# An antibody Fv against a PTS IIA protein, side chain by side chain

Our target was the N-acetylgalactosamine-specific IIA component of a Bacillaceae PTS system: MDIHSLLSFLGGKEMIGIIISGHGTFAEGIYSTVKLIAGEQPNIEIVNFLEEDNCESLQEKIEKAIEKIGEQNGIVCFTDLVGGTPFKVCSTIAATNENIKVIGGTNVPMLLSSIFFREKTLNEFVSASIEQGVNNIKTFSMNTINKNCEEGI

Our starting design was this antibody Fv: VH: EVKLEESGGGLVQPGGSMKLSCAASGFSSRYSFMNWVRQSPEKGLEWVAEIKRIFSIVAIYYAESVKERFTILRDDSKSSVYLQMNSLRAEDTGIYYCSRLKPHRGKPLYGQMDVWGAGTTVTVSS VL: DIQMTQSPTSLSASVGETVTITCRTSENVGDYLTWYQQKQGKSPQVLVYNADNLEDGVPSRFSGSGSGTQYSLKINSLQPEDFGTYYCQHHDISSSTFGGGTKLEIK

Here is the predicted structure of the unmutated complex.
């Protein structure tokens, strides 16, 4: 009966799914940076929290995203603000589902590096992603001046 | 022009150590996935290690056969990647290539090794 | 880890013939399969990436095909410069695997 299929099984097999959710177009915006630098990624769903949304409409969107990805290998929700509605809605869902974890305070290094960690355990993925996000917040230093434009990045 | 040049190969006894160098030019080492691949008559091409770099974001991976014996290192000031090889065995004998796996806008984790060096020979023999 | 089985291991063919080399994978690799040509004494060169995309500068007599766990490289109208060894390869997030190689000799 589950003949559909080896194909959906393919590039996304045994990898942690990613849902990105935040206020306005945060999720679209931050993923657009990931796409430019690292290309399209499998099993990623964008769920905006827009002006017309409320907790209920957002929860329906998140649940549809979970269903689309499949939670068997784990899913991590990356959200913009700890304590904001996307964070709270995702956390409510995660409270009854051990295959789902939630991160708030997402930045570009955090999300971008996470695509390297998708074959780890769920807890290792979360820890590694947060570490990269924190460790890559820097201010200007004379040691980091790069005088040449790099190839398209 | 994009170039990779390996060095540091030679003859070494079993249990010995050796450090290979890969010098890169003509592209940014700060956005590159660099690989060590070895070749022997018995096994053909065999992937050894990779360092993925997107600016300060780094991920390093090893083949199971070399894990905990080999260490990939880098020196950005010299645009170089190194392979420190310890506890060498006869089966580590071969030609060692460094190569660049180009992240493509659209497929950065799944790509092709489009630039290769000429290789450096490692012989592990008593 | 992924096993990659190439066949044939070696092949002799005449100039002008069409040859096909196959690569079978132990699990689905999602069309993320690369073909390399290695001429004697040289390093490998990309021919085909993502199963069926020809690398820039590679002659159109080369073509790749396949999906899932079975992939092929086809060389139409074999030329003298085509002899060498051919490898398939899959590069995953955390590892990479090469096939055992196919040595192509010109009669």
């Amino acid at each position: 009966m589950d003949i559909h299929s080896l194909l959906s099984f393919l590039g996304g097999k045994e990898m942690i799914g990613i849902i990105i959710s935040g206020h306005g177009t945060f999720a679209e915006g931050i993923y657009s940076t990931v796409k430019l630098i690292a290309g399209e990624q499998p099993n990623i769903e964008i769920v905006n929290f827009l002006e017309e949304d409320n907790c209920e409409s957002l929860q329906e969107k998140i649940e549809k995203a979970i269903e689309k990805i499949g939670e068997q290998n784990g899913i991590v929700c990356f959200t913009d603000l700890v304590g904001g509605t996307p964070f709270k809605v995702c956390s409510t869902i995660a409270a009854t589902n051990e295959n789902i974890k939630v991160i708030g305070g997402t930045n570009v290094p955090m999300l971008l590096s996470s695509i390297f960690f998708r074959e780890k355990t769920l807890n290792e993925f979360v820890s590694a992603s947060i570490e990269q996000g924190v460790n890559n917040i820097k201010t200007f230093s004379m040691n980091t001046i790069n005088k040449n434009c790099e190839e398209g990045i | 022009e994009v170039k990779l040049e390996e060095s540091g190969g030679g003859l070494v006894q079993p249990g010995g150590s050796m450090k290979l160098s890969c010098a890169a030019s003509g592209f940014s080492s700060r956005y590159s996935f660099m690989n060590w691949v070895r070749q022997s008559p018995e096994k053909g091409l065999e992937w050894v290690a990779e360092i993925k770099r997107i600016f300060s974001i780094v991920a390093i991976y090893y083949a199971e056969s070399v894990k905990e014996r080999f260490t990939i290192l880098r020196d950005d000031s010299k645009s170089s990647v190194y392979l420190q090889m310890n506890s060498l065995r006869a089966e580590d004998t071969g030609i060692y290539y460094c190569s660049r796996l180009k992240p493509h806008r659209g497929k950065p984790l799944y790509g092709q090794m489009d630039v290769w060096g000429a290789g450096t020979t490692v012989t592990v023999s008593s | 880890d992924i096993q990659m089985t190439q066949s044939p291991t070696s092949l002799s063919a005449s100039v002008g013939e069409t040859v096909t080399i196959t690569c079978r994978t132990s699990e689905n690799v999602g069309d993320y399969l690369t073909w390399y040509q290695q001429k004697q004494g040289k390093s490998p060169q990309v021919l085909v990436y993502n199963a069926d995309n020809l690398e820039d500068g590679v002659p159109s007599r080369f073509s790749g095909s396949g999906s899932g766990t079975q992939y092929s490289l086809k060389i139409n109208s074999l030329q003298p410069e085509d002899f060498g060894t051919y490898y398939c390869q899959h590069h995953d997030i955390s590892s990479s695997t090469f096939g055992g190689g196919t040595k192509l000799e010109i009669k």

Nobody measured binding here; every structure and outcome you will meet was computed. Antibody residues carry HC or LC, for heavy or light chain, and residues without a prefix belong to the target. Numbering runs sequentially along each chain and follows no antibody scheme.

Let's begin with the site. In the starting model, CDR-H2 lay against a largely hydrophobic, helical surface formed by I37, P109, L112, S113 and F116. CDR-H3 and CDR-L3 also reached F116. Around this patch, CDR-H1 made polar contacts with E150, and CDR-L3 with E119.

## CDR-H3 and CDR-H1

We start with HC Y110L: predicted binding deteriorated versus the running best, at this point the starting design. The tyrosine, in CDR-H3, had no consistent contact with the target, yet with leucine the complex could not be modelled reliably. The contacts do not explain this result.

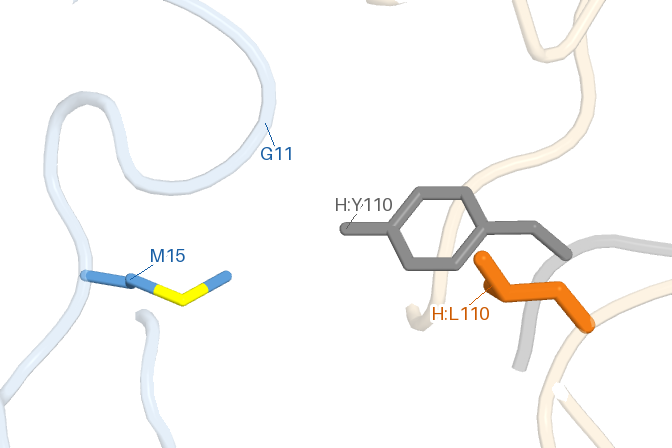
HC Y110L overlaid on the earlier pose near target G11 and M15, with the old side chain gray, the new one orange and target residues blue. These views use one predicted model apiece and draw its polar contacts as dashes; a bond that most other predictions lack is treated as absent in the text.

Introducing HC S28N/R105G lowered predicted binding. HC S28, in CDR-H1, had hydrogen-bonded to E150, while HC R105, in CDR-H3, had rested against L36. The variant had no dependable placement. Glycine cannot replace an arginine's packing, and asparagine may have fitted poorly where serine sat, but we cannot tell which mattered.

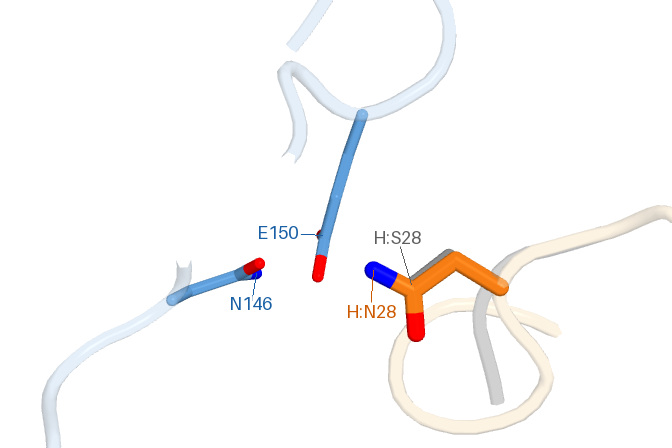
HC S28N overlaid on the earlier pose, with target N146 and E150.

Judged against the running best, HC P108I conferred diminished binding in the prediction. This CDR-H3 proline had only grazed A38 and G39, and with isoleucine the binding mode became uncertain. Proline restricts the backbone, so perhaps the loop, with the neighbours it then had, depended on that restraint.

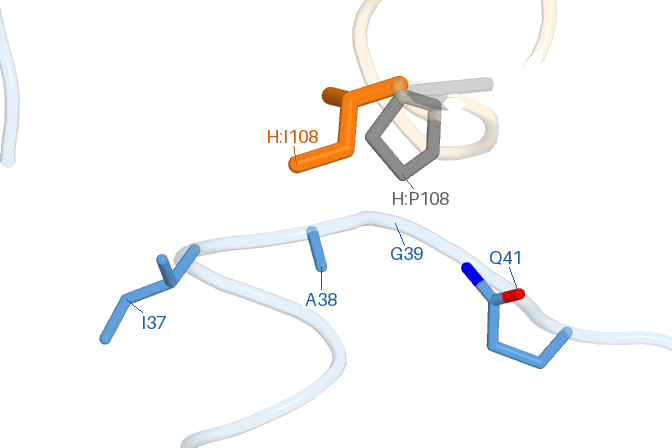
HC P108I overlaid on the earlier pose, with target I37, A38, G39 and Q41.

After HC Y31N/P108L, the computed affinity was lower, and no clear arrangement emerged. HC Y31 had hydrogen-bonded to the backbone of I37 and leaned on I153, and asparagine is probably too short to do the same. But the proline was gone too, so either mutation could have been responsible. The starting design remained the running best.

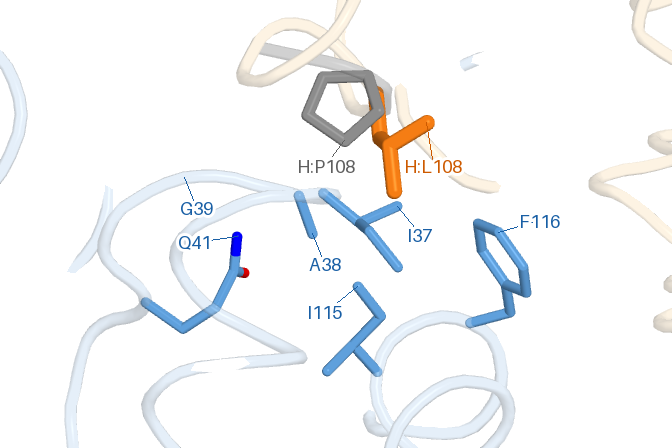
HC P108L with target I37, A38, G39, Q41, I115 and F116.

With HC K107S/P108I, interaction with the target was predicted to be favoured, and both mutations were carried forward. Like the lysine before it, HC S107 only brushed the target. HC I108, however, now packed against A38, I115 and F116, placing a branched hydrocarbon on a nonpolar surface. The antibody shifted: LC N28 reached F9 and the HC V58 backbone hydrogen-bonded to Q132, while HC I57 left F116.

Notice that the same isoleucine had been unfavourable alone. Trading the long, charged neighbour for serine may have let the loop seat it, though we never saw the serine by itself.

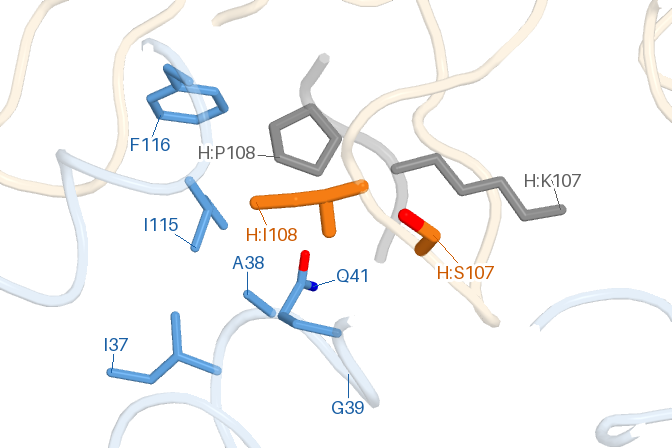
HC K107S/P108I with target I37, A38, G39, Q41, I115 and F116.

## Around target F116

Next came HC K52L, which was predicted to bind far worse than the running best. This CDR-H2 lysine had lain against F116, and without it the model could not settle on a complex. You might expect leucine to suit an aromatic ring. But lysine offers a longer, flexible hydrocarbon stem and a charged tip, and either may have been needed here.

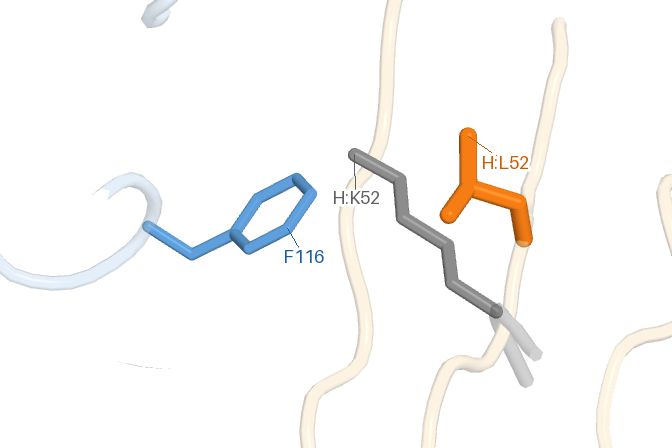
HC K52L beside target F116.

With LC I93L, predicted binding improved, giving us a new running best. Both isomers touched F116 and E119 from CDR-L3, so the visible differences lay elsewhere. HC I57 regained F116, and the HC G106 backbone and HC S107 both hydrogen-bonded to the backbone of E40. The bond from HC V58 to Q132 disappeared, and LC D92 lost both a salt bridge to K13 and an unfavourable approach to E119. Moving a methyl branch may have let the surrounding loops settle more comfortably.

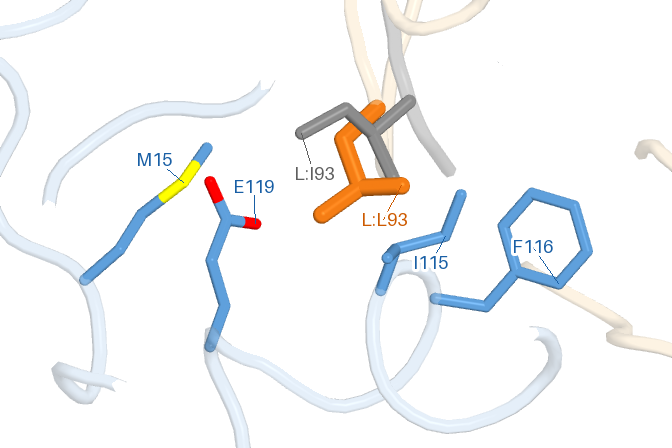
LC I93L with target M15, I115, F116 and E119.

Introducing HC R30S/I54S sharply lowered predicted binding and left the antibody's position unresolved. HC R30 had contacted G152 and I153 at the target's C-terminus, and HC I54 had pressed on F116. Small, polar serines would plausibly give up packing in both places, although we cannot divide the loss between them.

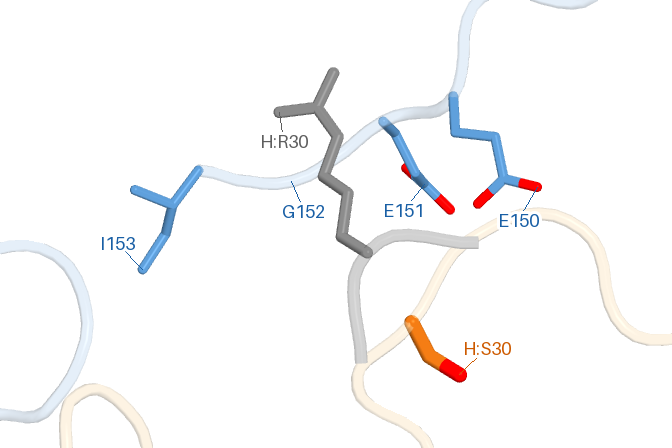
HC R30S overlaid on the earlier pose, with target E150, E151, G152 and I153.

Judged against the running best, HC I54F/LC Y32H conferred greatly diminished predicted binding, again without a trustworthy complex. Phenylalanine kept HC position 54 hydrophobic but may have crowded F116. Meanwhile, histidine put a smaller, more polar ring in CDR-L1, where LC Y32 had covered M1, L6 and F9. Either could account for the drop.

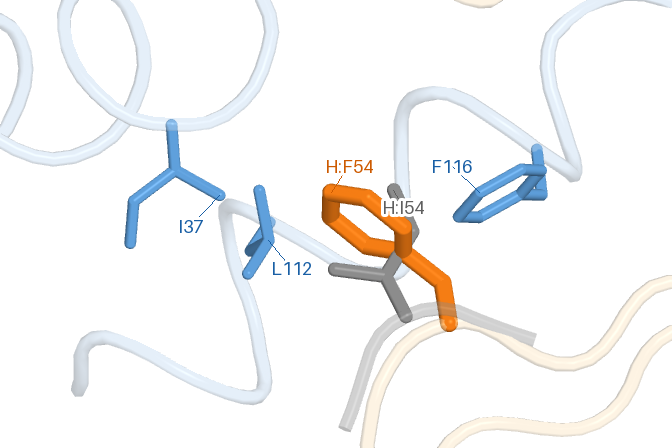
HC I54F with target I37, L112 and F116.

## The target's N-terminal helix and the E40 loop

Now we return to HC Y110L. After this mutation, the modelled affinity was higher, and the leucine was kept. In the running best, the tyrosine had come to lie against F9 and L10. Leucine held only L10, but HC L109 gained L10 and Q41, and HC H104 reached M1. LC N28 let go of F9, and LC Y32 of M1.

So why did a mutation that hurt the starting design help here? The position now faced a hydrophobic helix, where a smaller nonpolar side chain may have let its neighbours move in.

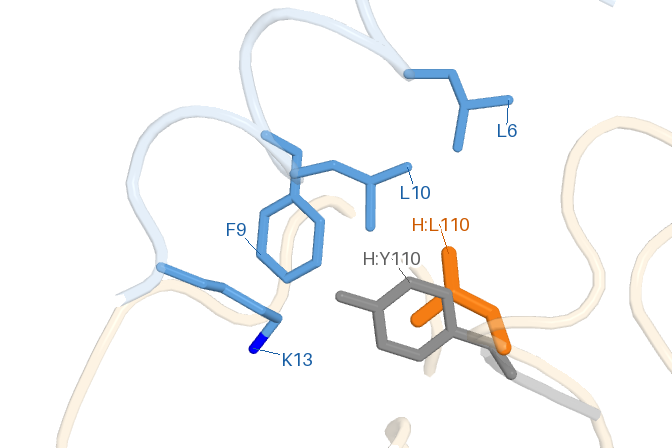
HC Y110L with target L6, F9, L10 and K13.

With HC S107Q, the modelled interaction was disfavoured. Glutamine retained serine's contact with L6 and its bond to the E40 backbone, and even added packing on L10 and a hydrogen bond to Q41. There were other gains too, including HC L109 against F116. However, HC Y31 lost its bond to the I37 backbone, HC G106 lost its bond to E40, and HC H104 left M1. The longer side chain may have made its new contacts at the expense of more valuable ones.

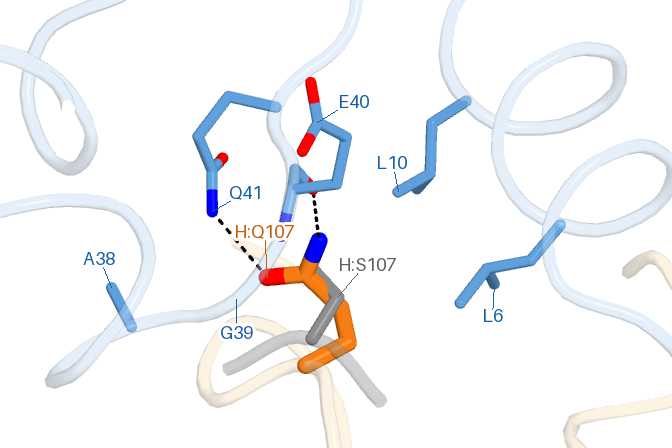
HC S107Q with target L6, L10, A38, G39, E40 and Q41.

Set beside the running best, HC Y31M/G106T was predicted to bind far worse. Methionine, lacking tyrosine's hydroxyl, merely grazed I37. Threonine skimmed the helix and the E40 loop without glycine's backbone hydrogen bond, perhaps because a branched residue could not take the same conformation. Nearby, HC H104, HC S107 and HC L109 lost M1, L6 and Q41, respectively. The same bonds to I37 and E40 had vanished in the previous variant, which suggests that they mattered, though neither was tested alone.

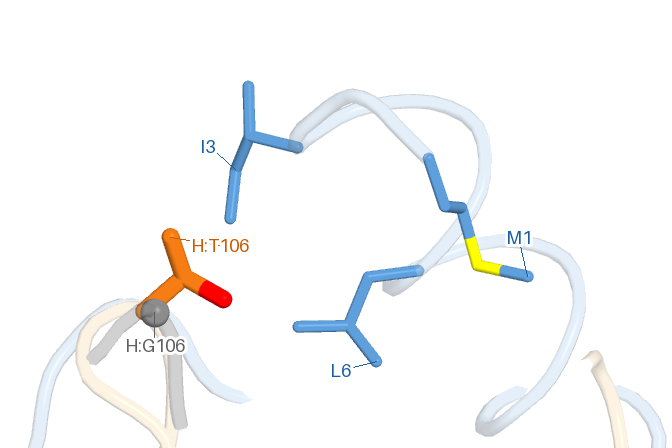
HC G106T with target M1, I3 and L6.

## The light-chain loops and neighbouring CDR-H3

With LC Y32L/D92R, predicted binding improved over the running best, and the pair was carried forward. LC L32 kept the tyrosine's contacts with L6 and F9 and added L10, a natural match for that nonpolar helix face. LC D92 had by then recovered its salt bridge to K13, whereas arginine made only glancing contact with K13 and E119.

The antibody shifted again. HC S107 exchanged L6 for L7 and E40, and HC L109 gained L7, while HC H104 lost M1 and HC L110 lost L10. A better fit along the helix may have outweighed the salt bridge, but neither mutation can take the credit alone.

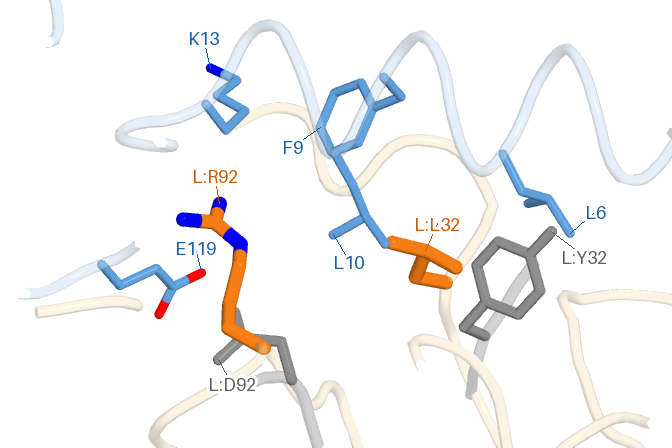
LC Y32L/D92R with target L6, F9, L10, K13 and E119.

Introducing HC I108S/LC L93R lowered expected binding steeply, and no convincing complex remained. HC I108 had packed against A38, I115 and F116, and LC L93 against M15, F116, R118 and E119. Both also made hydrogen bonds through their backbones. Arginine might seem a good partner for E119, but together these mutations probably stripped hydrophobic cover from around F116.

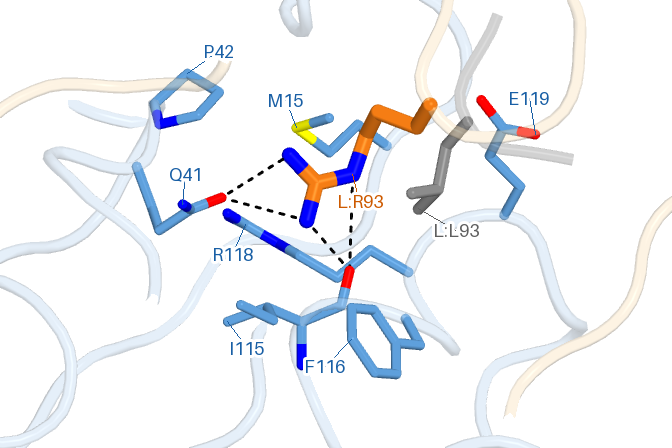
LC L93R with target M15, Q41, P42, I115, F116, R118 and E119.

## What the target wants from a binder

The overall best design carried HC K107S/P108I/Y110L and LC Y32L/D92R/I93L. Its interface was confidently modelled, and it was predicted to bind far better than the start.

Here is its sequence: VH: EVKLEESGGGLVQPGGSMKLSCAASGFSSRYSFMNWVRQSPEKGLEWVAEIKRIFSIVAIYYAESVKERFTILRDDSKSSVYLQMNSLRAEDTGIYYCSRLKPHRGSILLGQMDVWGAGTTVTVSS VL: DIQMTQSPTSLSASVGETVTITCRTSENVGDLLTWYQQKQGKSPQVLVYNADNLEDGVPSRFSGSGSGTQYSLKINSLQPEDFGTYYCQHHRLSSSTFGGGTKLEIK

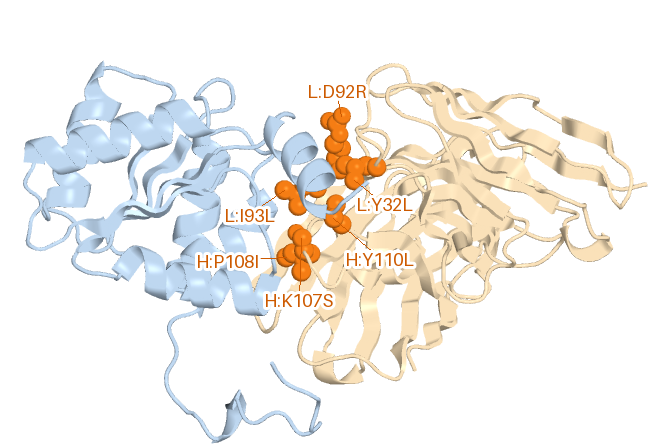
The whole final complex, with the target pale blue, the binder pale orange and side chains that differ from the start as orange spheres.

So what should you take away? First, the predictions favoured surrounding F116 with aliphatic side chains, namely HC I54, HC I57, HC I108 and LC L93, alongside the lysine at HC 52. Second, once the antibody had reached the N-terminal helix, they favoured designs with leucines at HC 109, HC 110 and LC 32 against its hydrophobic face. Third, they favoured keeping hydrogen bonds to the target backbone at I37 and E40, with tyrosine at HC 31, glycine at HC 106 and a small serine at HC 107.

They argued against leucine at HC 52, and against variants that enlarged that glycine or serine or put polar residues in place of the aliphatic ones around F116. Several of these lessons rest on paired mutations, and any of them may depend on the surrounding sequence, as the effect of HC Y110L did.